Reading a nanobody interface with a winged helix domain

The target is a winged helix-turn-helix domain-containing protein from Burkholderiales, and the sequence here may be just one domain of it. The site covers a helix and the strand and loops beside it. The binder is a nanobody of 121 residues.

Target sequence: MAKKKATTRAAALKQILVQIPGNDSASQRQRALTAMQTLGSVTTFELMRHLDVYDPRPRIFELRHHHGHSIKTVTRVEQTEAGVPHRVGVYLLEVAQ

Starting nanobody: EVQLVESGGGVVQPGGSLRLSCAASGFSISNADMYWYRQAAGIERELIARIEDDGDIKYVDSVKGRFTISRDNSENTMYLQMNSLRAEDTGLYYCAAMEFIEGSPDFEGYWGQGTLVTVSS

Predicted starting complex, target first:
């Protein structure tokens, strides 16, 4: 089968948006959750740019408090094209086990 | 100990107005983005308005032009002015705060207990 690890991360995120369209809160939460489940994590930038979650914080708050998901936030340092380091927030599901 | 207390709910006729307040204690709203949520019967609690610590504001389409969110950092209080109320605006209104954590992209999230708005003729 040709479904090995040829898919870029951006292509996988775009596929989530295609499969779960819509601008309502439930659709945005489902896209975020699906990204964390299938890709292991999702950044604040990816939520905004690739998954049409224009303000990720309320969606993460709702997932944590209304839907009971254990979501951890970690910081990753990335460099801009100018070589300036900056911090990127990363959300990931912690599995209760 | 953090607390958010909503007030100002009540019964109003369609086309009427109400002003809701959300008084915060235990943290400064100047360090938080503030939100109003609403929950109608049988529906999930939904975000309807946001005001950031810098004053940037967003509304969902269903309230845009009718509702105005504001904050008064000196009184540690957020407001929601609701005009041209409709039956579908009936519900329990909650304030929420997402307090900035220094040095982290994460936040501390807080809820109020809600204030009931009933729009009926």
């Amino acid at each position: 089968m040709a479904k090995k690890k040829a898919t870029t991360r951006a292509a996988a995120l775009k596929q989530i948006l295609v499969q779960i369209p819509g601008n309502d809160s439930a659709s945005q939460r489902q896209r975020a959750l699906t990204a964390m489940q299938t890709l292991g994590s999702v950044t604040t930038f990816e939520l905004m740019r690739h998954l049409d979650v224009y303000d990720p914080r309320p969606r993460i708050f709702e997932l944590r408090h209304h839907h009971g998901h254990s979501i951890k936030t970690v910081t990753r340092v990335e460099q801009t094209e100018a070589g300036v380091p900056h911090r990127v927030g990363v959300y990931l599901l912690e599995v209760a086990q | 100990e953090v607390q958010l207390v909503e007030s100002g709910g009540g019964v109003v006729q369609p086309g009427g107005s109400l002003r809701l307040s959300c008084a915060a204690s235990g943290f400064s709203i100047s360090n938080a983005d503030m939100y109003w949520y609403r929950q109608a019967a049988g529906i999930e609690r939904e975000l309807i308005a946001r005001i950031e610590d810098d004053g940037d504001i967003k509304y969902v389409d269903s309230v845009k032009g009718r509702f105005t969110i504001s904050r008064d950092n000196s009184e540690n209080t957020m407001y929601l002015q609701m005009n041209s109320l409709r039956a579908e605006d009936t519900g329990l209104y909650y304030c929420a705060a997402m307090e900035f954590i220094e040095g982290s992209p994460d936040f501390e999230g807080y809820w109020g207990q809600g204030t009931l708005v009933t729009v009926s003729s």

Residues are numbered sequentially along each chain, with no antibody numbering scheme. The target's helix presents Arg57, Pro58, Phe61, Glu62, Arg64 and His65, with Asp55 in the loop before it and Lys72 and Thr73 on the strand after it. Each variant is built on the best design so far, called the parent, and compared with it. All structures and outcomes here are computed rather than measured, so they may be mistaken.

Would A96M be predicted to bind better or worse than the parent? The binder's Ala96, at the base of CDR3, rests against the target's Phe61. The prediction is worse, and the variant has no reliable placement on the target. Methionine may be too large for the space a methyl group fills.

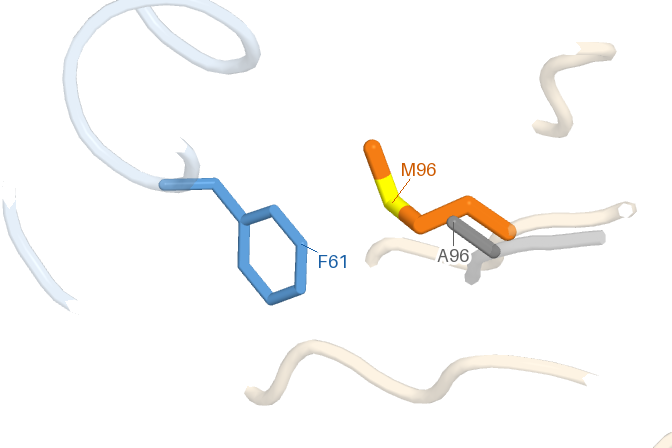
A96M beside the target's Phe61, with the old side chain gray, the new one orange and target residues blue. Throughout, dashed lines are the polar contacts of just the one model drawn; only those that persist from model to model count as bonds in the text.

What does F107P do to predicted affinity? In CDR3, Phe107 lies against the target's Arg57, Ile60 and Phe61. Predicted affinity falls, and no convincing complex emerges. In this parent, the loop probably relies on the aromatic ring to hold it against the helix.

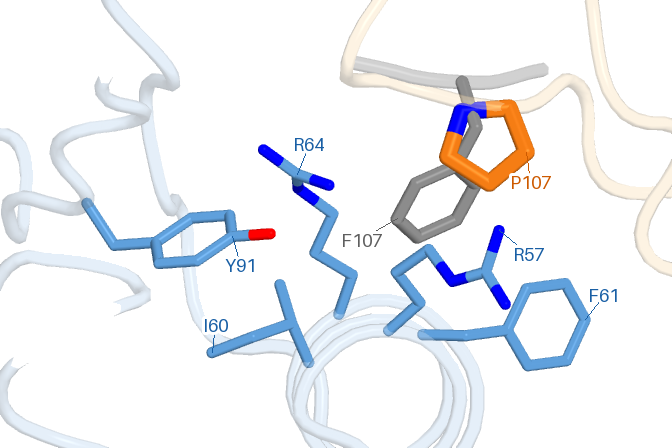
F107P with the target's Arg57, Ile60, Phe61, Arg64 and Tyr91.

Is Y35R expected to be a better binder than the parent? Tyr35 in CDR1 hydrogen-bonds to the target's Asp55 and touches Pro58. No, it is predicted to be poorer, and its position is uncertain. Arginine could in principle pair with Asp55, but it gives up the ring and may be repelled by the target's Arg57.

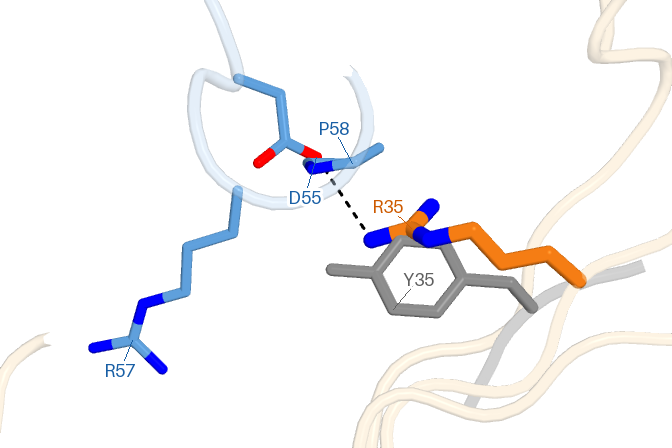
Y35R with the target's Asp55, Arg57 and Pro58.

Would D106K rank above or below the parent? Asp106 in CDR3 forms a salt bridge with the target's Arg64 and sits against Thr73, sharing a hydrogen bond with it. The variant ranks above and becomes the parent. Lys106 only grazes Thr73, but the interface shifts around it. The binder's Tyr35 gains contact with the target's Phe61, while its Glu52 settles against the target's Arg57 and its Asp53 forms a salt bridge there. The binder's Met98, Pro105 and Phe107 lose contact with the target's Pro58, Gly89 and Arg57, respectively. The benefit seems to come from this rearrangement more than from the lysine's own contacts.

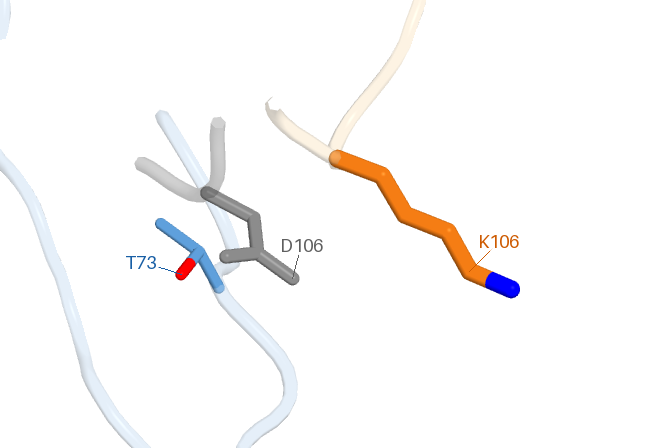
D106K near the target's Thr73, with the old binder laid onto the new pose.

How does E52R change predicted affinity? Glu52 in CDR2 forms a salt bridge with the target's Arg57 but also lies near the negative Asp55. Predicted affinity stays about the same, so the parent is kept. Arg52 loses the bridge and sits near the positive Arg57. Relief from the repulsion with Asp55 may offset those costs.

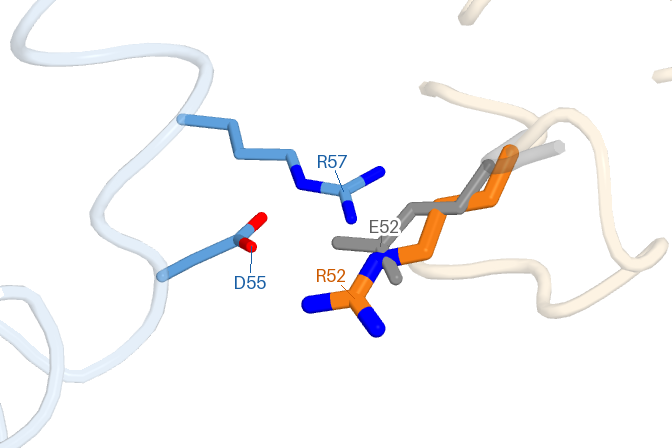
E52R with the target's Asp55 and Arg57.

Does E52D, which shortens that same partner of the target's Arg57, make a better predicted binder? No, it makes a far poorer one, with no dependable pose. Aspartate may keep the repulsion from Asp55 while reaching Arg57 less well. Losing the bridge cannot be the whole explanation, since arginine is tolerated here.

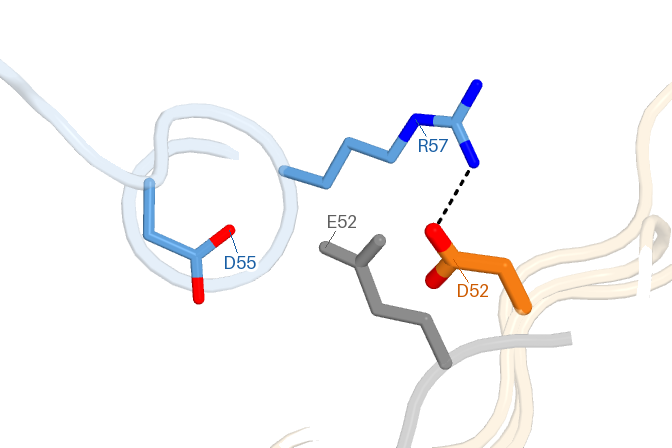
E52D with the target's Asp55 and Arg57.

Would Y35F be expected to bind better or worse? The binder's Tyr35 now lies against the target's Pro58 and Phe61. It is expected to bind worse. Phenylalanine keeps those contacts, so they do not explain why the hydroxyl matters.

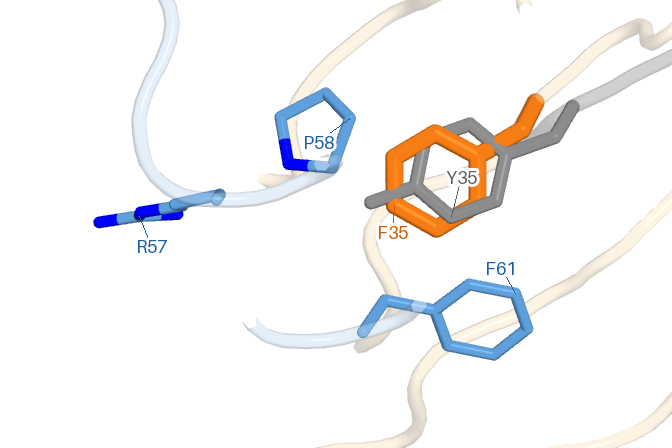
Y35F with the target's Arg57, Pro58 and Phe61.

What does R50K do to computed affinity? Arg50 in CDR2 makes a salt bridge with the target's Asp55. Computed affinity drops, although Lys50 keeps the bridge and presses against Asp55. Arginine's broad, flat tip may offer better hydrogen-bond geometry to the carboxylate.

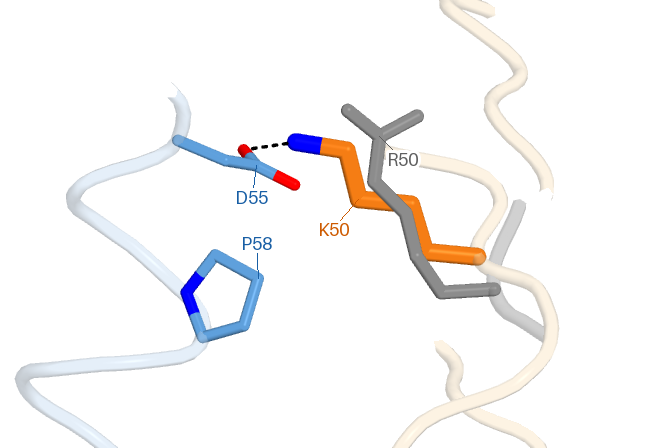
R50K with the target's Asp55 and Pro58.

Is F107P an improvement on a parent that carries D106K? Here the binder's Phe107 touches the target's Ile60, Arg64 and Thr73, with a backbone hydrogen bond to Arg64. Yes, it is predicted to bind better, and it is carried forward. Pro107 touches only Arg64, but the neighboring Lys106 gains a hydrogen bond to the target's Ser70 and lies along Lys72. Proline plausibly holds the loop in a shape that suits lysine, which would explain why the same mutation hurts beside Asp106.

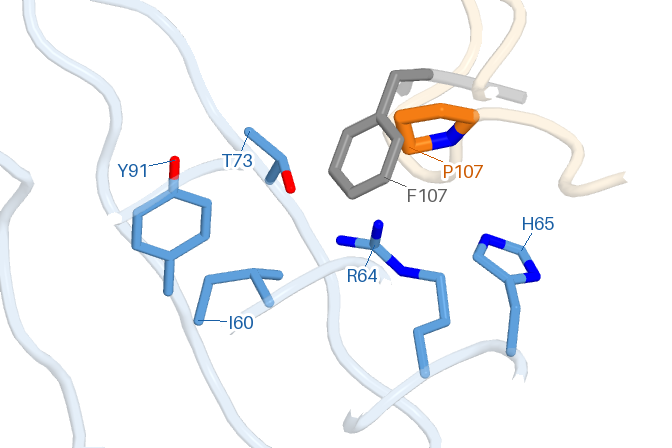
F107P with the target's Ile60, Arg64, His65, Thr73 and Tyr91.

Would K106R fare better or worse than this parent? Besides meeting the target's Ser70 and Lys72, Lys106 forms a salt bridge with its Glu94. Neither: the prediction is about level, and lysine stays. Arg106 keeps only the bridge, and the binder's Pro107 leaves the target's Arg64. A new contact between the binder's Phe100 and the target's Arg87 may compensate.

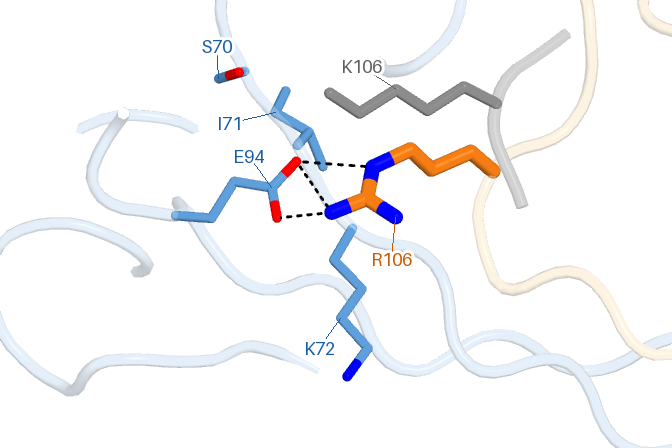
K106R with the target's Ser70, Ile71, Lys72 and Glu94.

What happens to predicted affinity with P105Y? Pro105 in CDR3 leans on the target's Lys72, and its backbone hydrogen-bonds to that of Thr73. Predicted affinity hardly moves, and the parent stands. Tyrosine keeps these interactions, although the binder's Lys106 slips off Lys72. The backbone may matter more here than the side chain.

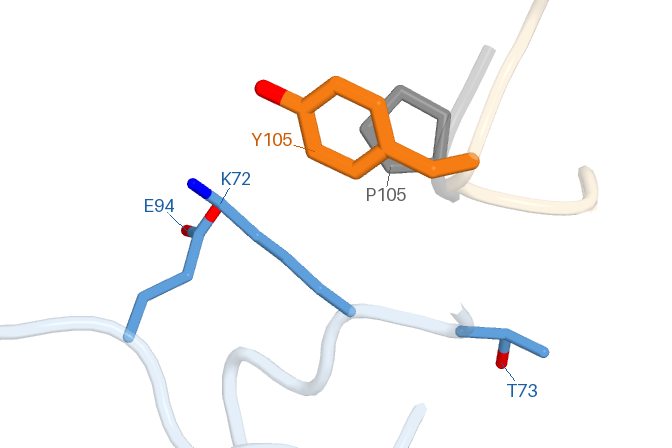
P105Y with the target's Lys72, Thr73 and Glu94.

Is M98I predicted to be the better binder? Met98 in CDR3 rests on the target's Phe61. No, it comes out far poorer and cannot be placed with confidence. Isoleucine branches close to the backbone and may not fit where a flexible, unbranched chain does.

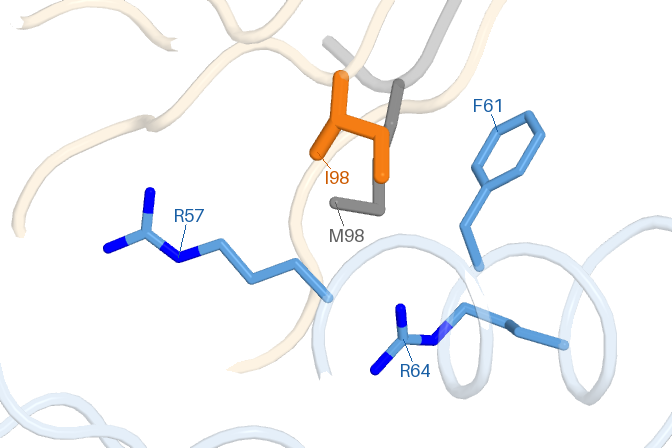
M98I with the target's Arg57, Phe61 and Arg64.

Would E108H strengthen or weaken modelled binding? Glu108 in CDR3 only brushes the target's His65. Modelled binding is much weaker, with no trustworthy pose. So slight a contact does not explain so large a loss.

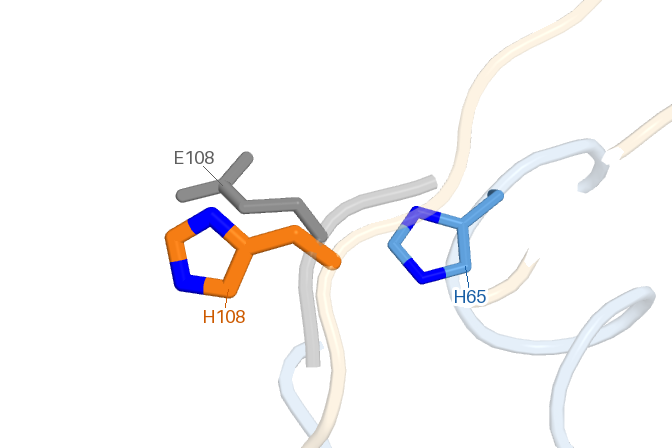
E108H near the target's His65, with the variant laid onto the parent's pose.

What does M98K+K106H do to predicted affinity? The binder's Met98 touches the target's Phe61, while Lys106 engages the target's Ser70, Lys72 and Glu94. Predicted affinity falls sharply, and the binding arrangement is unresolved. Lys98 might be repelled by the target's Arg64, and a mostly neutral histidine might lose the bridge to Glu94, but their effects cannot be separated.

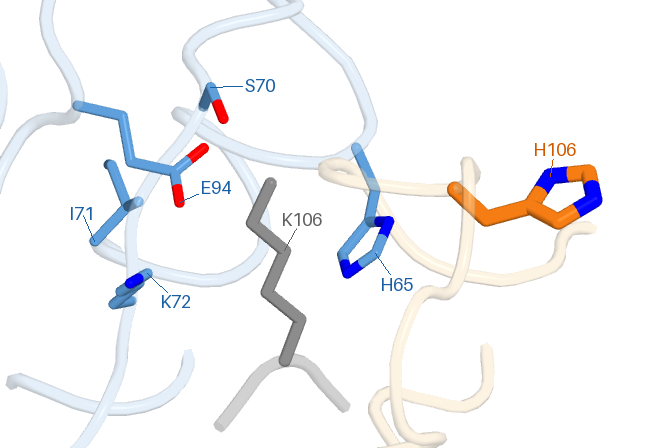
K106H with the target's His65, Ser70, Ile71, Lys72 and Glu94, the variant laid onto the parent's pose.

Does K58S give a better predicted binder? Lys58 in CDR2 lies at the edge of contact with the target's Tyr54 and Asp55. No, it gives a poorer one. Ser58 keeps only a faint touch on Asp55, and the loss may reflect lysine's longer-range attraction to that acid.

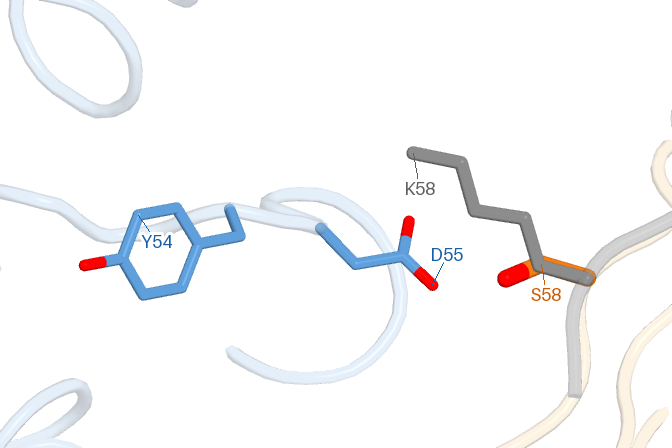
K58S with the target's Tyr54 and Asp55.

Would G109Q be computed to bind better or worse? Gly109 in CDR3 skims the target's Phe61 and His65. The computed result is far worse, with no settled pose. There may be no room for a side chain, or the loop may need backbone angles that favor glycine.

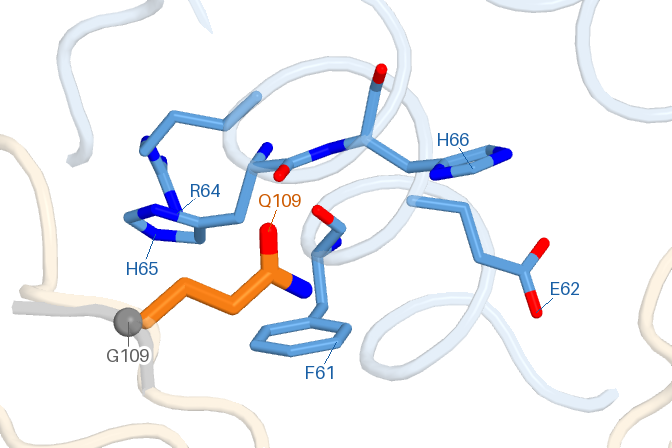
G109Q with the target's Phe61, Glu62, Arg64, His65 and His66.

How does M98E+E108K affect predicted affinity? In the parent, Met98 lies on the target's Phe61, and Glu108 scarcely reaches the target's His65. Predicted affinity rises, and both mutations are kept. Glu98 still touches Phe61, adds a salt bridge to the target's Arg64, and contacts and hydrogen-bonds to His65, while Lys108 remains peripheral. The binder's Glu44 loses a hydrogen bond to the target's His67, and its Arg45 leaves His66. The new polar contacts are a plausible cause of the gain, but neither mutation is tested alone.

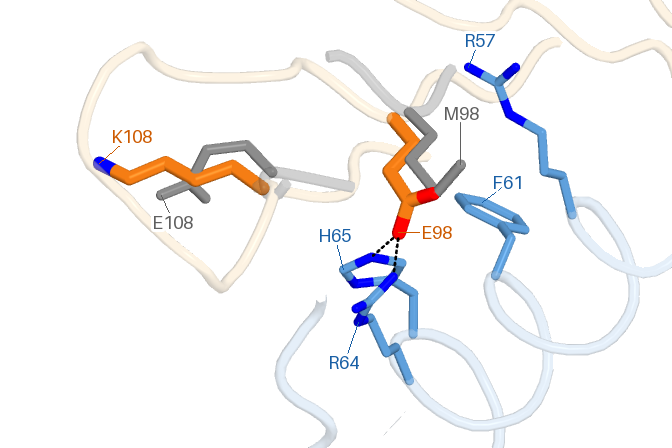
M98E+E108K with the target's Arg57, Phe61, Arg64 and His65.

The best design in the series is M98E+D106K+F107P+E108K. It ranks far above the start, and its predicted interface carries moderate confidence.

Final nanobody: EVQLVESGGGVVQPGGSLRLSCAASGFSISNADMYWYRQAAGIERELIARIEDDGDIKYVDSVKGRFTISRDNSENTMYLQMNSLRAEDTGLYYCAAEEFIEGSPKPKGYWGQGTLVTVSS

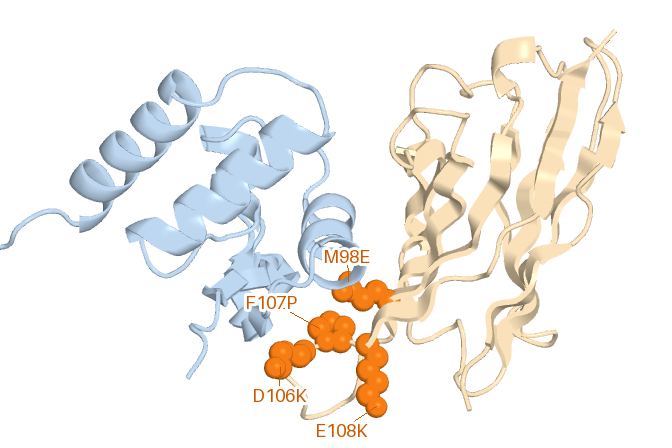
The whole final complex, with the target pale blue, the binder pale orange and side chains that differ from the start as orange spheres.

What does this target want from a binder? The predictions favor a close fit around its Phe61, supplied by the binder's Tyr35, Tyr37, Ala96, Glu98 and Trp111, with Tyr35 and Leu47 covering the target's Pro58. They prefer tyrosine at 35, small residues at 96 and 109, and a flexible chain at 98, where glutamate does best in company with Lys108.

Around that center they favor complementary charges. The binder's Asp33, Glu52 and Asp53 surround the target's Arg57, and its Arg50, Glu44 and Glu98 pair with the target's Asp55, Arg29 and Arg64, respectively. Near the strand, they favor a backbone hydrogen bond from binder position 105 to the target's Thr73, and a long positive side chain at 106 reaching the target's Glu94. Proline at 107 helps once Lys106 is present.

The predictions argue against bulk at binder positions 96 and 109, isoleucine at 98, histidine at 108 and serine in place of Lys58. They also penalize Y35F, R50K and E52D, so at this site even a substitution that keeps the ring or the charge needs checking.